The target is ribosomal RNA large subunit methyltransferase H.

Target sequence: MNISIISIGKLKEKYLKQGIAEYLKRLSAYAKVEVIELPDEKAPENLSEAEMLIVKEKEGIRILDKISDDTHVIALAIEGKQKSSEEFAVSLDRLATYGKSKVAFVIGGSLGLSSEVMKRSNESLSFSKMTLPHQLMRLVLLEQVYRAFRINRGEPYHK

Starting binder sequence: GLLKYLDASDPDDANTHLEHAILFHGNEDMAGMFARIMAVLMKVLAGDDESEESEDERRLSWLAYDFFKYAVKNGIPKENYRDAFKEFIEENQ

Backbone model:
């Protein structure tokens, strides 16, 4: 199983980059996992609704360019389905069992994902109804994926 | 002891992560995930290269999880989270 994490925006904090590298190292025992970091669209703080949609659409085009037709796409969105760690582990196991060789998790920038990315997505996932800072989403996702592999292998892992 | 892992972190980075993690103290899955992320980051910053979970990492994760609840219960100001976590580790390790 090949897992891609496609994320808008460059991490600024060194400790976040180091944390991501550690999770990728741990995950290499279970799957081929990569993080694809894409540039965000530069925008002023006081965007109109129309300007926000244009930013999201441009970022969405960059995301879609990295996704092949045979990829199963999971969008991270506040309005997505919330899952327990056990439910998420079951869902990943089912994707592998049904022969889905390519899975992509998609993380938008600070404005969220375009409608075109959401339409391409096969499902959507939410970690919380509360908005997480988008720079933490990669780490939270990587921890969730690592936990899922530990659960599916019956390996003890601190809650 | 376990303080070496916290002392290896940049104080502002550690406090920022604690701020984010404590927002989710009431959601057990999220609190558990942030506690584990905290332990992993502290391990990495201290230069521990083991890819396998260590006993210290498990203990740090448990302490972080308990600390998130403690910090809310005691009304600890967010600017004091790192210092309060340091004291918490000293008292509970």
């Amino acid at each position: 199983m090949n897992i891609s994490i496609i994320s808008i925006g460059k991490l600024k904090e060194k400790y976040l980059k180091q944390g991501i590298a550690e999770y990728l190292k741990r995950l290499s025992a279970y799957a081929k996992v990569e993080v694809i970091e894409l540039p965000d669209e530069k925008a002023p703080e006081n965007l109109s609704e129309a300007e926000m949609l244009i930013v999201k659409e441009k970022e969405g085009i960059r995301i879609l360019d990295k996704i092949s037709d045979d990829t199963h796409v999971i969008a991270l969105a506040i309005e997505g389905k919330q899952k327990s760690s056990e439910e998420f582990a079951v869902s990943l196991d089912r994707l592998a069992t049904y022969g889905k060789s390519k899975v992509a998790f998609v993380i938008g920038g600070s404005l969220g994902l375009s409608s075109e990315v959401m339409k391409r997505s096969n499902e959507s996932l939410s970690f919380s109804k509360m908005t997480l800072p988008h720079q933490l989403m990669r780490l939270v996702l990587l921890e969730q994926v690592y936990r899922a592999f530990r659960i599916n292998r019956g390996e003890p892992y601190h809650k | 002891g376990l303080l070496k892992y916290l002392d290896a972190s940049d104080p502002d980075d550690a406090n920022t992560h604690l701020e984010h993690a404590i927002l989710f103290h009431g959601n057990e899955d999220m609190a558990g995930m942030f506690a584990r992320i905290m332990a992993v980051l502290m391990k990495v910053l201290a230069g521990d290269d083991e890819s396998e979970e260590s006993e210290d990492e498990r203990r740090l994760s448990w302490l972080a999880y308990d600390f998130f609840k403690y910090a809310v219960k005691n009304g600890i100001p967010k600017e004091n989270y790192r210092d309060a976590f340091k004291e918490f580790i000293e008292e509970n390790q």

All structures and binding outcomes here are computed, and none comes from an experiment.

The first design makes the changes V40I and L63A, and predicted affinity stays about the same. On the binder's third helix, V40 rests against target E22, Y23 and R26. Isoleucine keeps Y23 and R26 but loses E22, while elsewhere binder L23 meets target M130 and binder D29 gains a hydrogen bond to target S85. Position 63, on helix 4, has no lasting target contact as either residue. The starting binder remains the parent sequence.

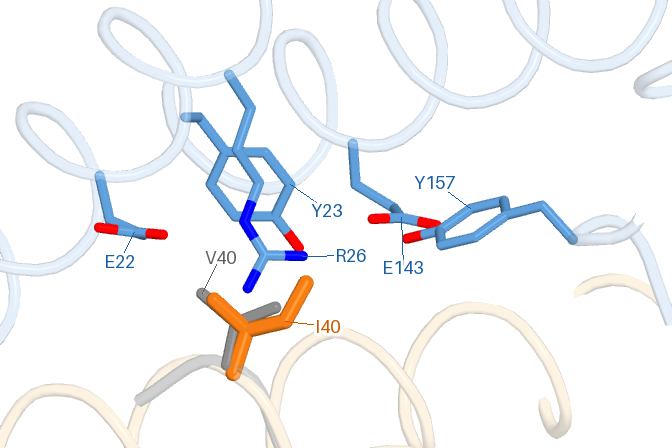
V40I beside target E22, Y23 and R26, with the old side chain in gray, the new one in orange and target residues in blue. The close-ups each come from a single predicted structure, whose polar contacts are dashed; the text counts only contacts that most of the models share.

L41S with W62T is predicted to impair binding severely. In the parent sequence, L41 on helix 3 lies against target Y15, and W62 on helix 4 against target H158. The variant cannot be placed reliably on the target. Small polar side chains probably give up useful packing against these rings, but the two effects cannot be separated.

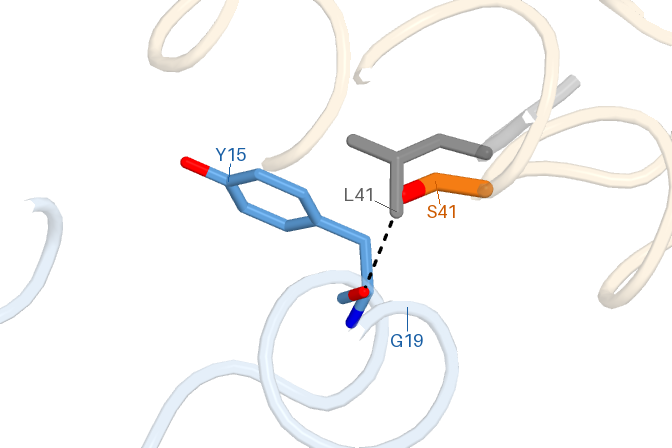
L41S with target Y15 and G19.

With F34S and I37T, predicted affinity decreases sharply. Both positions are on helix 3, where F34 contacts target L132 and V140, and I37 contacts target L139, V140 and E143. No dependable bound structure emerges. The likely reason is that small hydroxyl-bearing residues cover this largely hydrophobic patch poorly, though either change could be responsible.

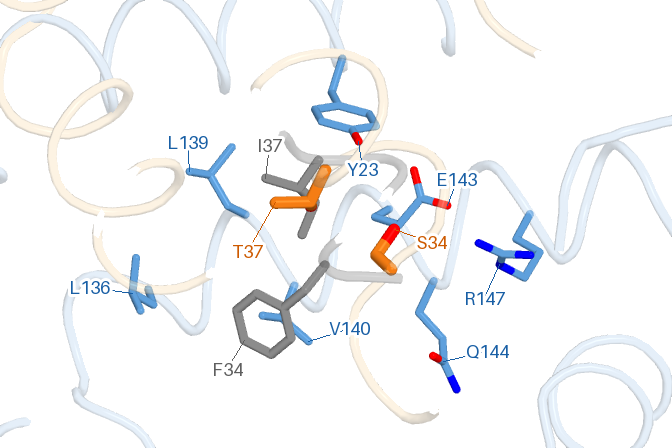
F34S and I37T, overlaid on the parent's pose, with target L136, L139, V140 and E143.

V40L alone brings a large decrease in predicted affinity. Valine's contacts with target E22, Y23 and R26 give way to an uncertain binding mode. Since isoleucine is tolerated and is the same size as leucine, shape seems to matter: valine and isoleucine branch at the beta carbon, whereas leucine carries its bulk farther out.

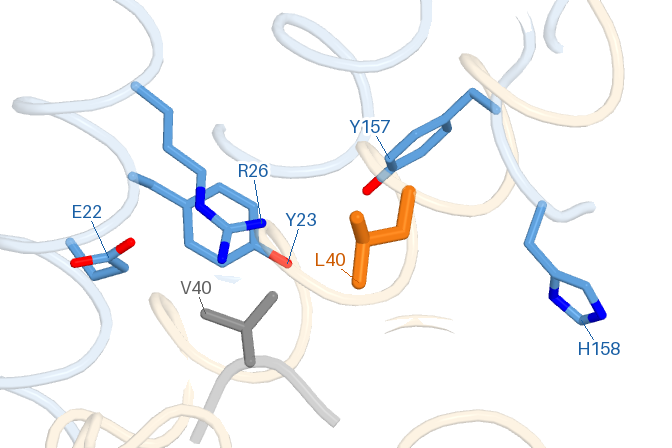
V40L, overlaid on the parent's pose, with target E22, Y23 and R26.

Pairing D13S with R36M is predicted to impair binding greatly. Binder D13, on helix 2, touches target Y15 and sits near the like-charged target E13. Binder R36, on helix 3, lies along target E143, Y157 and H158 and hydrogen-bonds to the H158 backbone. The variant's contacts are too uncertain to read. Methionine's side chain cannot donate that bond, a loss that may outweigh any relief of repulsion at position 13, although neither change is tested alone.

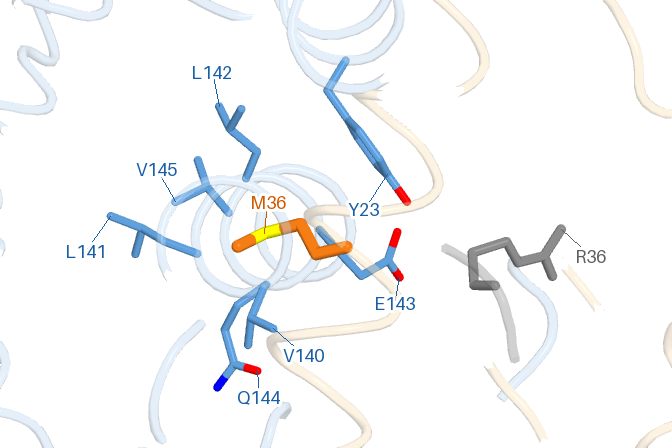
R36M, overlaid on the parent's pose, with target Y23, V140, E143 and Q144.

The next design is I37Y, and predicted affinity decreases steeply. Isoleucine fits against target L139, V140 and E143, while the tyrosine variant finds no convincing placement. A bulky ring with a polar tip is probably too much for the space against this target helix.

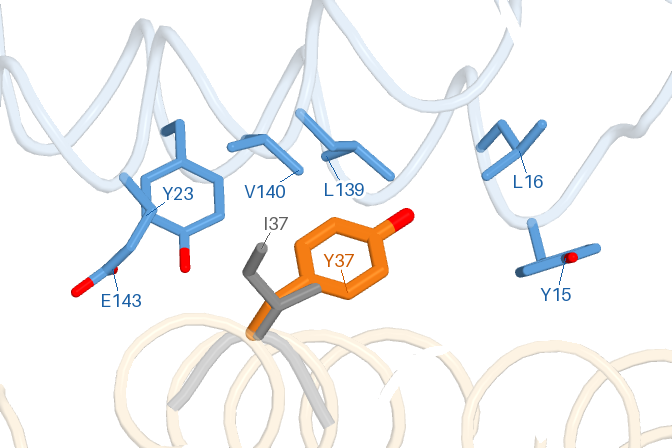
I37Y, overlaid on the parent's pose, with target Y23, L139, V140 and E143.

M33T is predicted to improve binding greatly. Methionine at this helix 3 position leans on target E143 and Q144. Threonine keeps the E143 contact, adds target V140 and forms a hydrogen bond with Q144. A compact, branched side chain with both a methyl and a hydroxyl seems well suited to this partly polar surface. This design becomes the parent sequence.

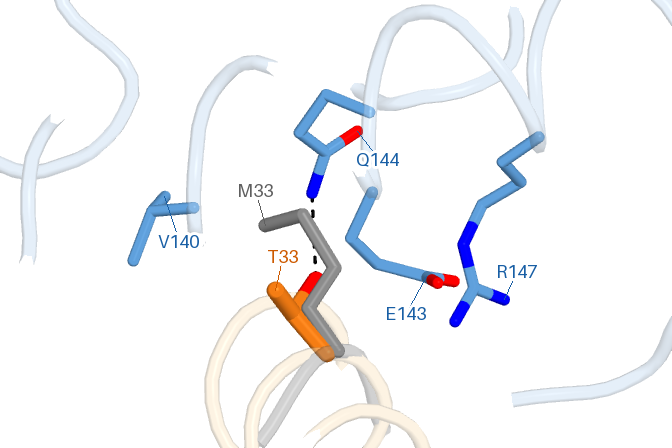
M33T with target V140, E143, Q144 and R147.

When R36K and E53L are made together, predicted affinity decreases by a wide margin. In the parent sequence, R36 contacts target E143 and Y157, and the binder loop residue E53 also touches Y157. The new complex has no trustworthy geometry. Lysine keeps the charge but lacks arginine's flat guanidinium group, so charge alone may be insufficient at 36, though the leucine could also be at fault.

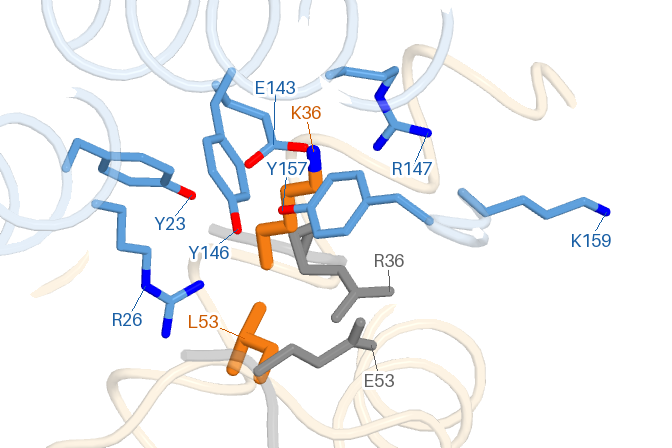
R36K and E53L, overlaid on the parent's pose, with target R26, E143, R147 and Y157.

The combination of L23K, L45I and W62Q increases predicted affinity. Binder position 23, on helix 2, only grazes target M130 before and after, and position 45, on helix 3, meets target Y15 as either residue. Position 62 has no persistent contact in this background, whether tryptophan or glutamine. The contacts therefore do not explain the gain. All three changes pass into the parent sequence.

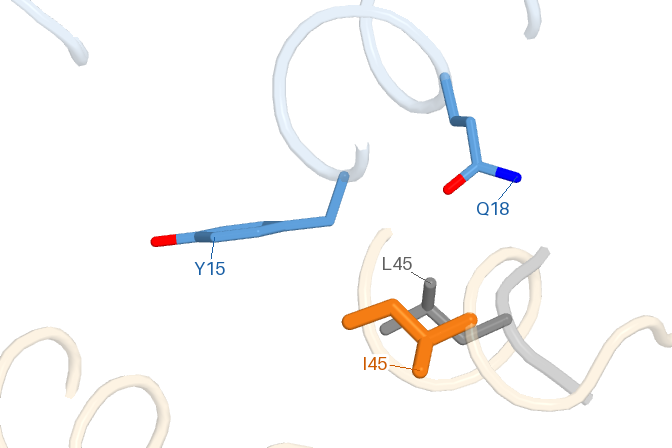
L45I with target Y15 and Q18.

S9F plus H17F is predicted to improve binding. Binder S9, in a loop, has no stable partner on the target, but phenylalanine reaches target Y15. On helix 2, H17 only brushes target L136, whereas F17 settles against it. Binder I45 meanwhile loses its contact with Y15. Broader hydrophobic coverage plausibly accounts for the gain, though neither ring can be credited separately. Both are carried forward.

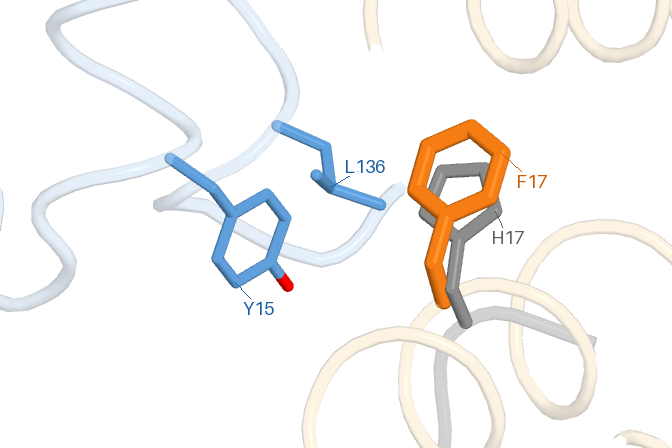
H17F with target Y15 and L136.

G32D leaves predicted affinity essentially unchanged. The glycine, on helix 3, hydrogen-bonds to target R147 through its backbone, while aspartate makes a salt bridge with R147 and touches target K159. Neighboring binder T33 gains a hydrogen bond to target E143 but loses target V140. These trades may simply cancel, and the parent sequence keeps glycine.

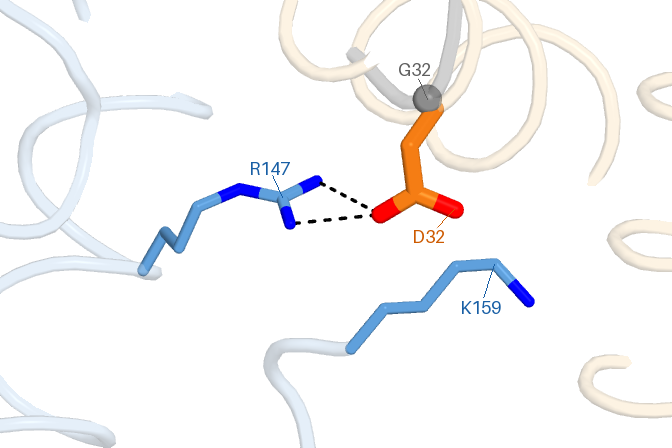
G32D with target R147 and K159.

For L41E with E53R, predicted binding is about level with the parent sequence. Glutamate at 41 still lies against target Y15, presumably through its methylene groups. Binder E53 only skims the target around R150 and Y157, whereas arginine forms a salt bridge with target E155 but approaches the positive R150. Binder M30 also loses target L132, and binder F34 loses target L136. Leucine at 41 thus looks dispensable, at least with F9 also covering Y15. Neither change is kept.

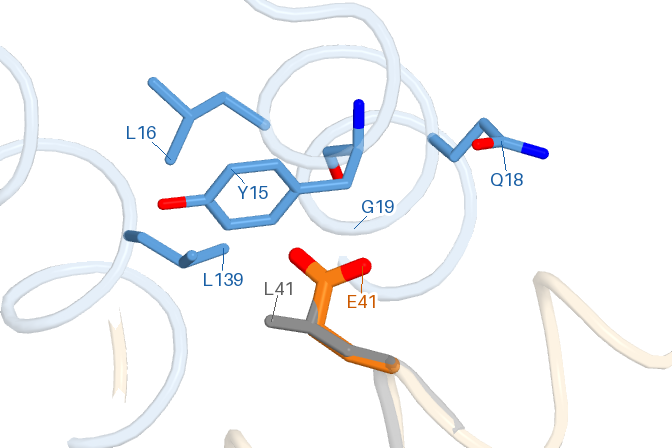
L41E with target Y15, Q18, G19 and L139.

E53D makes no appreciable difference to predicted affinity. The shorter acid turns glancing loop contacts into a salt bridge with target R150, and binder E52 forms another with target R26. Against that, binder D29 comes near the like-charged target E86, and binder T33 loses target V140. Salt bridges often yield little once the cost of shedding water is paid, which may apply here. E53 stays.

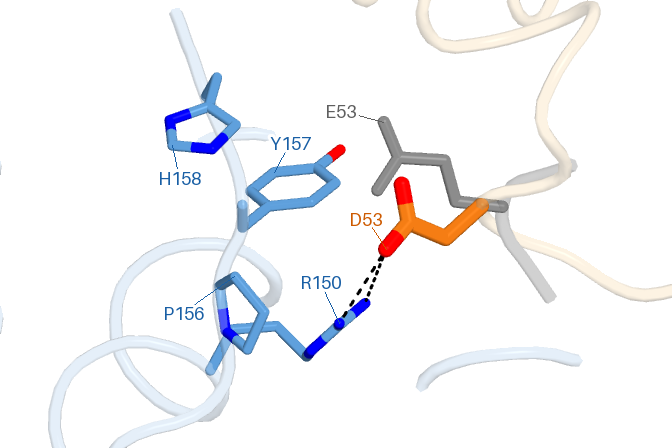
E53D with target R150, P156, Y157 and H158.

A design with M30Q, T33I and V44A, all on helix 3, has roughly the same predicted affinity as the parent sequence. Position 30 exchanges packing against target F127, S128 and L132 for a hydrogen bond to the F127 backbone. Isoleucine at 33 touches target Q144 without threonine's hydrogen bond or its V140 and E143 contacts, and alanine at 44 keeps target E22 but not Q18. Elsewhere, binder D29 gains a hydrogen bond to target S85 while nearing target E86, and binder F34 and I37 lose target L136 and Y23, respectively. The result hints that threonine's advantage over methionine owes something to beta branching, though the other changes could be compensating. None is retained.

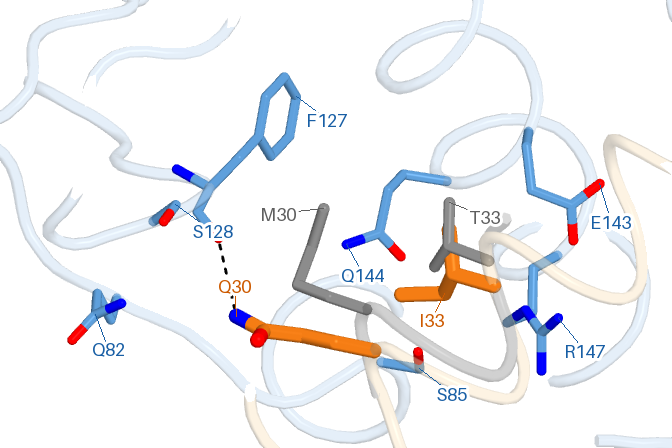
M30Q and T33I with target F127, S128, E143 and Q144.

With H20M, predicted affinity holds about steady. Histidine and methionine at this helix 2 position both sit against target P133 and L136, and binder I45 regains its contact with target Y15. Filling the space appears to matter more than the imidazole's chemistry. The parent sequence keeps H20.

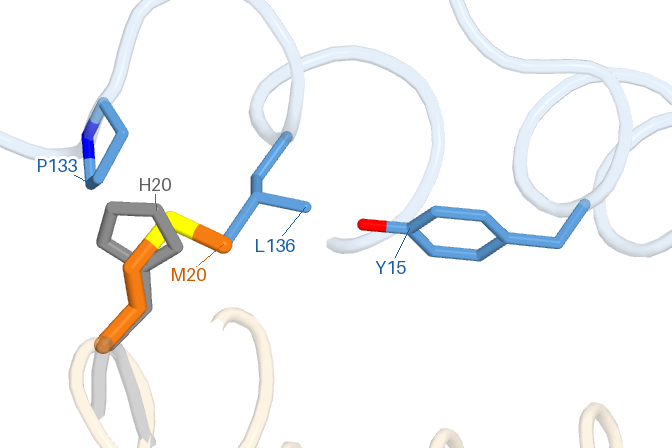
H20M with target Y15, P133 and L136.

The best design overall carries S9F, H17F, L23K, M33T, L45I and W62Q. It is predicted to bind far better than the starting binder, and its interface is modelled with confidence.

Final binder sequence: GLLKYLDAFDPDDANTFLEHAIKFHGNEDMAGTFARIMAVLMKVIAGDDESEESEDERRLSQLAYDFFKYAVKNGIPKENYRDAFKEFIEENQ

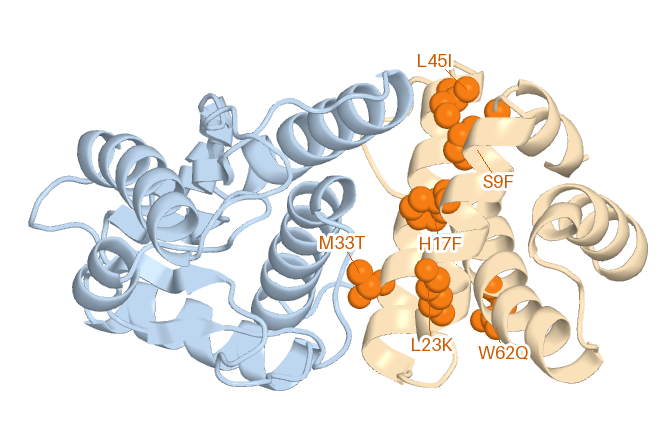
The whole final complex, with the target in pale blue, the binder in pale orange and side chains that differ from the start as orange spheres.

The predictions favor a binder whose third helix fits closely against the target around V140, E143 and Q144. At binder position 33 they prefer a compact, beta-branched residue, with threonine clearly ahead of methionine. F34 and I37 supply hydrophobic cover for target L132, L136, L139 and V140, and valine or isoleucine at 40 suits target Y23. Arginine is the safest choice at 36, where it lies along target E143 and Y157 and bonds to the H158 backbone.

Around that core, the predictions favor phenylalanines at binder positions 9 and 17, taken together, against target Y15 and L136, while position 20 accepts histidine or methionine. They argue against leucine at 40, tyrosine at 37, and paired small polar replacements at 34 and 37 or at 41 and 62. Extra salt bridges from positions 32 and 53 bring no clear predicted gain, so the shape and fit of the central side chains deserve attention first.